Scientist: The target is a Xylanimonas oleitrophica protein with a putative thiamin/hydroxymethyl pyrimidine-binding YkoF domain. The site spans its N-terminal helix, the neighboring strand and nearby loops.

Target sequence: MLRWLTDLAQAVAASGEHASITVHLSRGCPGEVVCDLPGGAGPRPVEPPAGRTVGRFAAAEWALYPLADDVRAGVEPDHMRDIYAAIETARANGTFRASEHFVTRLEGDLGTVLETVVGGWARVGRTVQHVTSHLTVSVNSPSHRDVTA

Starting minibinder, 93 residues: QDRVTVYIWLPILDDDDDNDGMDAYITLQGLSFEKIIEILKKVFKKEVDDDDDDDDDGTVTFNVYDPHDNKIRSYRIENIGDSVRLYEIDDSQ

Colleague: The binder's second strand pairs with target S20 to S26, while its helix lies against the target's helix. All structures and binding outcomes here are computed estimates, with nothing measured. Each mutant is compared with the parent, the best design so far.

Scientist: What comes of changing the binder's M to D at position 22, L to I at 28, K to A at 41 and D to N at 82?

Colleague: Predicted binding is essentially unchanged, so the parent stays. On the strand, D22 loses target M1 but forms a salt bridge with target R27, and I28 trades target I21 for V12. Positions 41 and 82 make no stable contact either way.

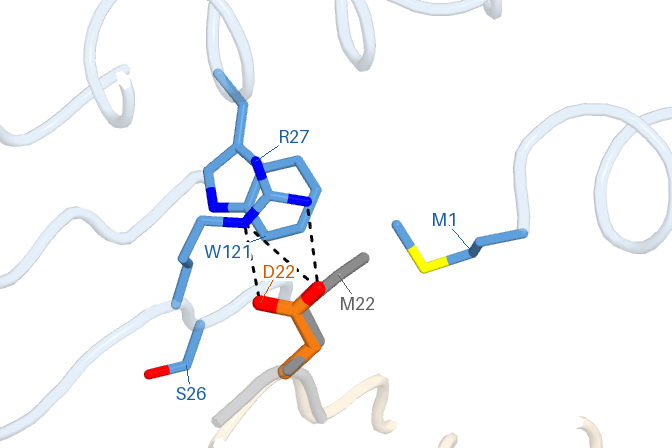
M to D at position 22 beside target M1, S26, R27 and W121, with the old side chain gray, the new orange and target residues blue. The close-ups each come from a single predicted structure, whose polar contacts are dashed; a bond that most other predictions lack is treated as absent in the text.

Scientist: And Y to L at position 25, I to H at 39, L to F at 40 and V to I at 43?

Colleague: Predicted affinity is much lower, with no reliable bound structure. The parent's Y25 pairs with target H24, while helix residues I39 and V43 cover the target's helix. The four effects cannot be separated.

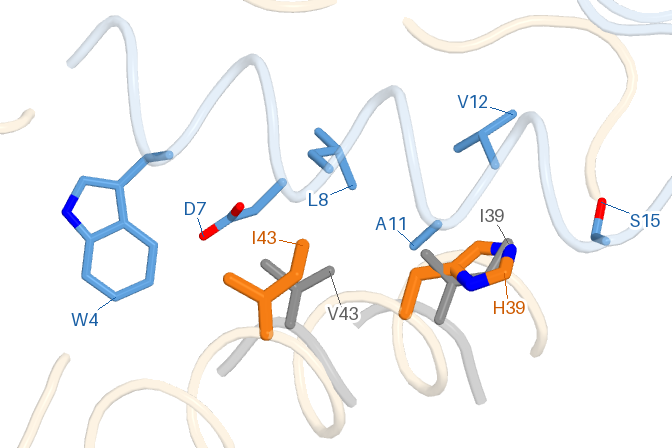
V to I at position 43 and I to H at 39, near target W4, D7, L8, A11, V12 and S15.

Scientist: What about I to A at position 39 alone?

Colleague: That is predicted to diminish binding sharply, again leaving the binder's placement uncertain. Isoleucine rests on target A11 and V12, and alanine is probably too short to cover that nonpolar patch.

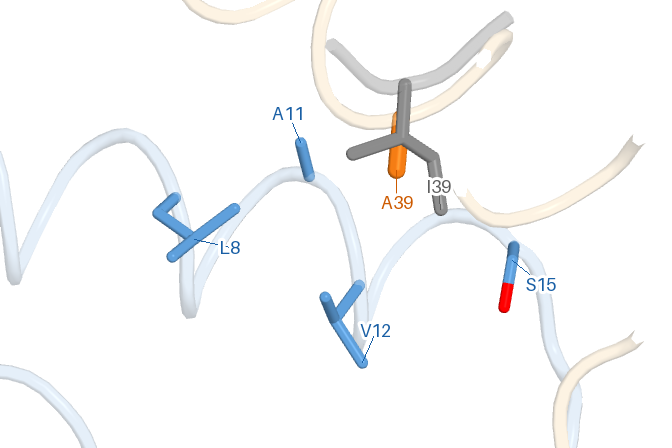
I to A at position 39, near target L8, A11, V12 and S15.

Scientist: And M to D at position 22 by itself?

Colleague: Predicted binding is improved, and this mutant becomes the parent. Aspartate keeps methionine's contacts with target R27 and W121 and adds a salt bridge to R27, the likely benefit. Binder A24 takes over contact with target M1. The earlier companion replacements apparently masked the gain.

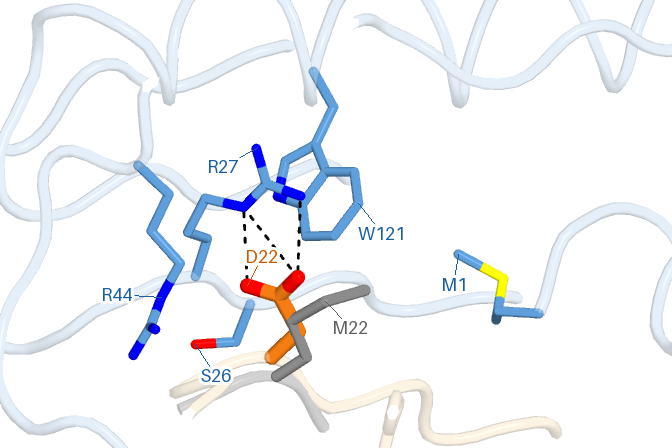
M to D at position 22, near target M1, S26, R27, R44 and W121.

Scientist: How does R to H at position 3 fare?

Colleague: It underperforms in silico. The binder's loop arginine forms a salt bridge with target E17, whereas histidine, shorter and mostly neutral, makes no lasting contact. Losing that charge pair probably explains it.

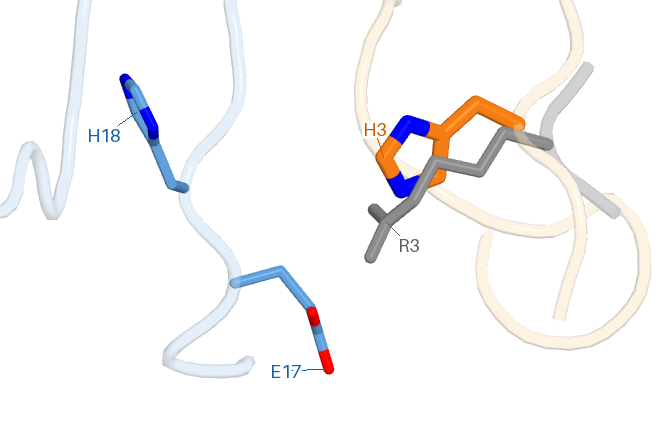
R to H at position 3, near target E17 and H18.

Scientist: L to F at position 10, on the first strand?

Colleague: Predicted affinity is lower. Phenylalanine keeps leucine's contact with target W4 and adds M1, but binder I12 loses target M1 and binder I26 loses target L5. The ring may fit less well, disturbing its neighbors.

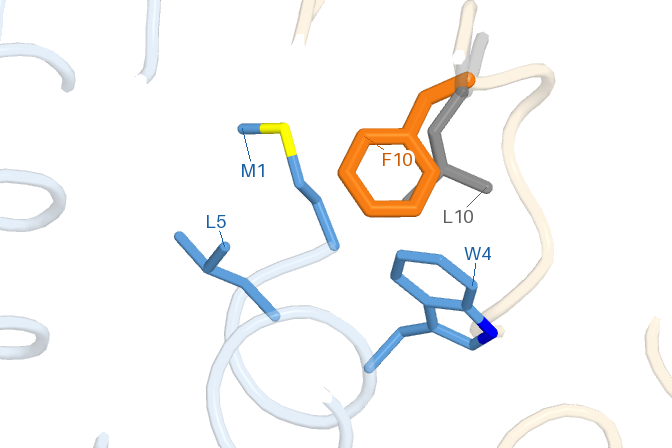
L to F at position 10, near target M1, W4 and L5.

Scientist: D to R at position 50, in the helix?

Colleague: This is predicted to boost binding and is carried forward. Aspartate sits near the equally negative target D7, and arginine turns that likely repulsion into a salt bridge. It also lies against target R3, whose like charge seems a tolerable cost.

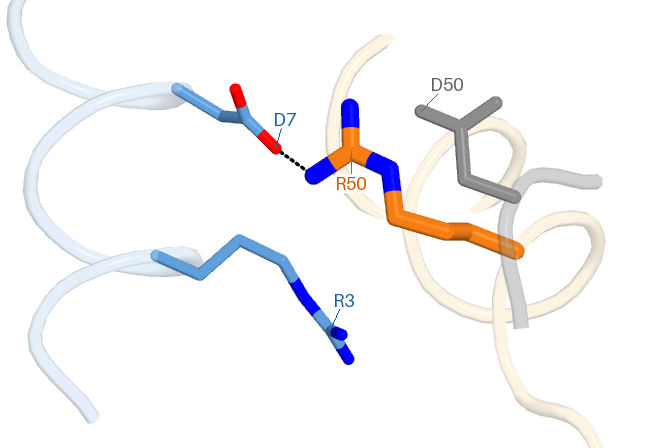
D to R at position 50, near target R3 and D7.

Scientist: Suppose we combine A to T at position 24, T to V at 27, L to F at 40 and R to Y at 50?

Colleague: Predicted binding is reduced. T24 adds target L25, V27 keeps the backbone bond to target T22, and F40, like leucine, only grazes target L8. Uncharged Y50 loses the salt bridge to target D7, a plausible but unisolated cause.

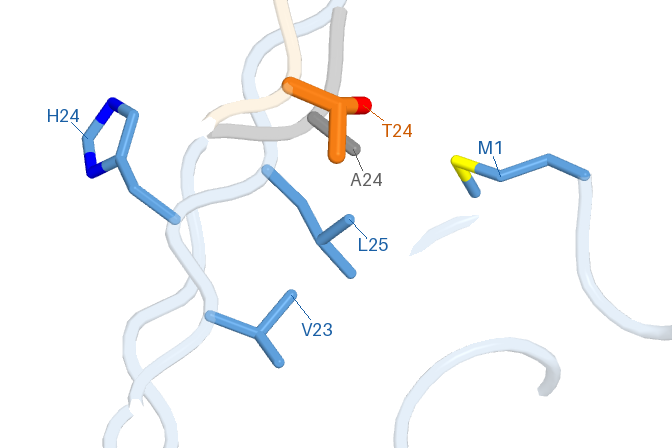
A to T at position 24, near target M1, V23, H24 and L25.

Scientist: And Y to F at position 25, T to S at 27, L to F at 28 and R to K at 50?

Colleague: The mutant underperforms badly in silico. The three strand positions keep their partners, but K50 loses the bridge to target D7 while staying near the positive target R3. Positive charge alone may not suffice there, though the other replacements could share the blame.

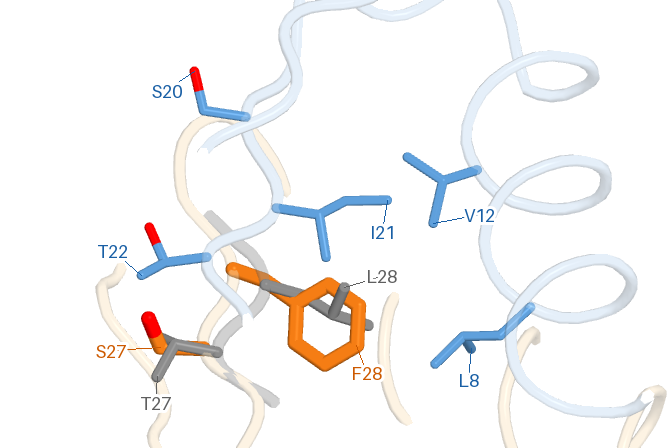
L to F at position 28 and T to S at 27, near target L8, V12, S20, I21 and T22.

Scientist: What does V to T at position 43 do?

Colleague: It lowers predicted affinity. Both residues touch target W4, D7 and L8 and are similar in shape, but threonine swaps a methyl for a hydroxyl, which probably suits this largely nonpolar spot poorly.

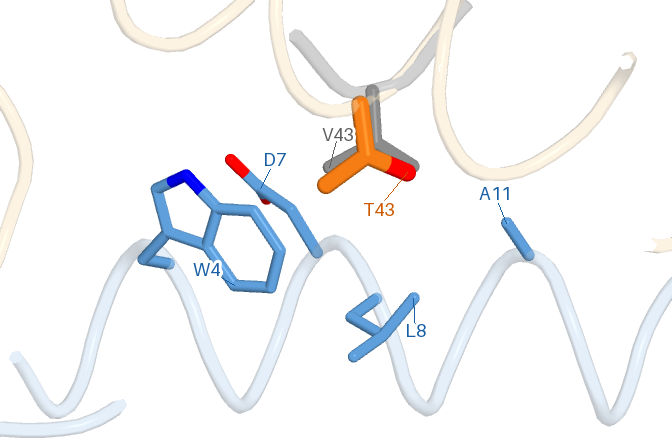
V to T at position 43, near target W4, D7, L8 and A11.

Scientist: I to F at position 12?

Colleague: Predicted binding is greatly reduced. Neither residue at this loop position makes a stable contact with the target, so the contacts offer no explanation.

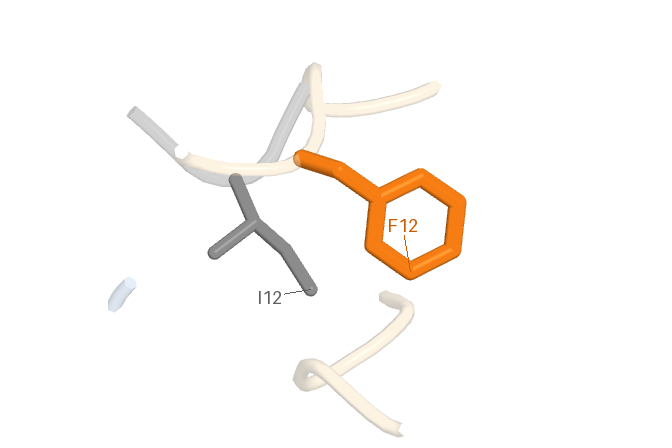
I to F at position 12, with no target residue close enough to draw.

Scientist: Y to A at position 25?

Colleague: That is predicted to diminish binding, although the backbone hydrogen bond to target H24 survives. Alanine favors strands less than tyrosine does, so the pairing may be less well supported, but the contacts don't show a cause.

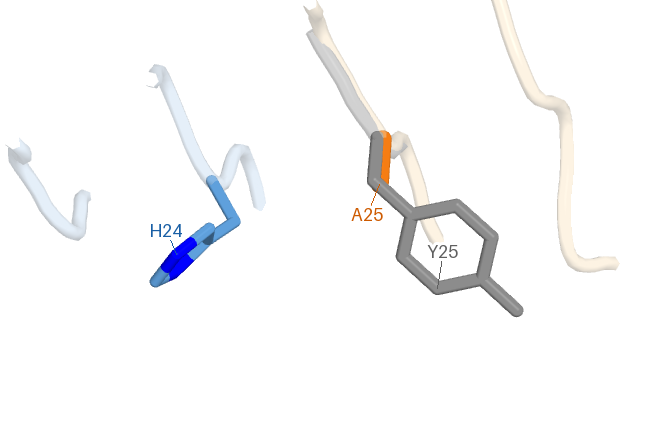
Y to A at position 25, near target H24.

Scientist: How about I to F at position 12, D to L at 20, T to K at 27 and L to I at 28?

Colleague: The mutant outperforms in silico and becomes the parent. Where loop residue D20 touches target P38, L20 lies against target R27, R44 and V46 and makes a backbone hydrogen bond to G28. K27 adds packing on target T22, I28 keeps target L8, V12 and I21, and binder Q29 gains a hydrogen bond to target S20. F12, unfavorable alone, still makes no stable contact. The new loop contacts may help, but no single replacement can take the credit.

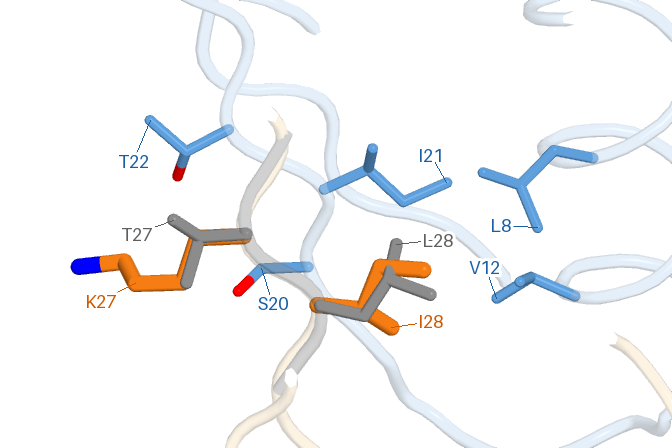
L to I at position 28 and T to K at 27, near target L8, V12, S20, I21 and T22.

Scientist: And I to V at position 26, L to M at 31, V to F at 43 and K to V at 46?

Colleague: Predicted affinity is far lower. I26 sits firmly on target L8 and V23, whereas V26 only brushes its surroundings. V46 loses lysine's salt bridge to target D7, and binder E47 loses its bridge to target R3. M31 adds target A19 and F43 adds target A11, but the losses appear to outweigh such gains.

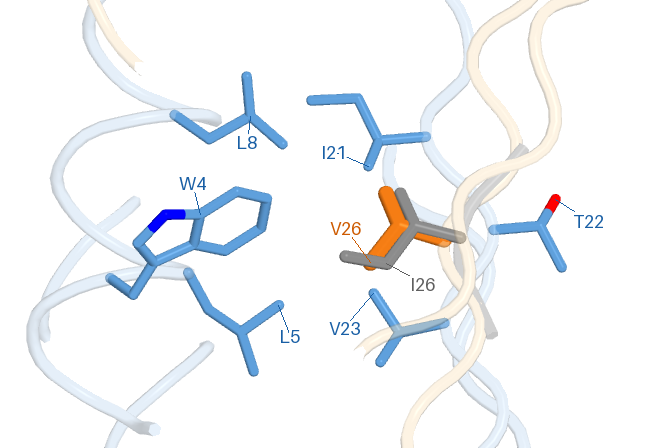
I to V at position 26, near target W4, L5, L8, I21, T22 and V23.

Scientist: L to V at position 10?

Colleague: Predicted binding is reduced. Valine still touches target W4, while binder K35 loses target S15. With phenylalanine also underperforming, leucine's size and shape seem the best fit of the three.

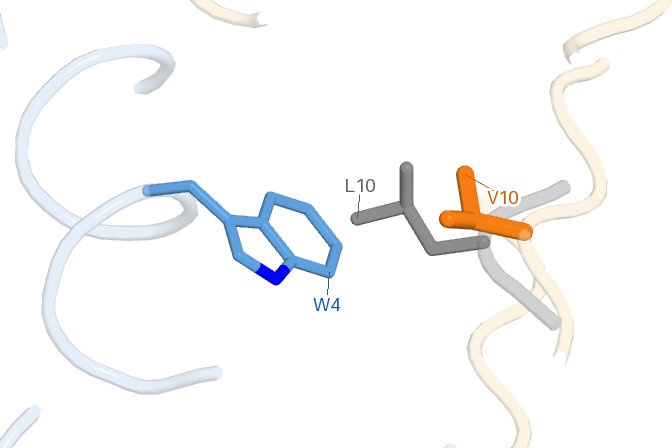
L to V at position 10, near target W4.

Scientist: Which design comes out best overall?

Colleague: The one carrying F12, L20, D22, K27, I28 and R50. Its predicted binding is greatly improved over the start, and its interface is modelled with confidence.

Final sequence: QDRVTVYIWLPFLDDDDDNLGDDAYIKIQGLSFEKIIEILKKVFKKEVDRDDDDDDDGTVTFNVYDPHDNKIRSYRIENIGDSVRLYEIDDSQ

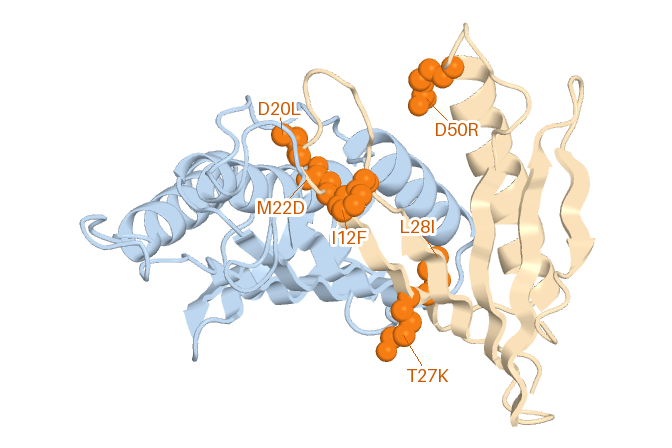
The whole final complex, target pale blue and binder pale orange, with side chains that differ from the start as orange spheres.

Scientist: So what does this target want from a binder?

Colleague: The predictions favor a strand whose positions 23, 25, 27 and 29 pair with the target's backbone, with tyrosine preferred to alanine at 25. They favor aliphatic side chains over the target's helix: binder L10 on W4, I39 on A11 and V12, and V43 on L8, alongside I26 and I28. Around these, they favor complementary charges: binder R3 for target E17, D22 for target R27, and R50 for target D7, with binder K46 and E47 adding bridges. L20 and K27 are supported only as part of a combination.

The predictions argue against shrinking I39, making position 43 polar, putting phenylalanine or valine at 10, removing the arginine at 3, or placing a negative charge at 50 opposite target D7.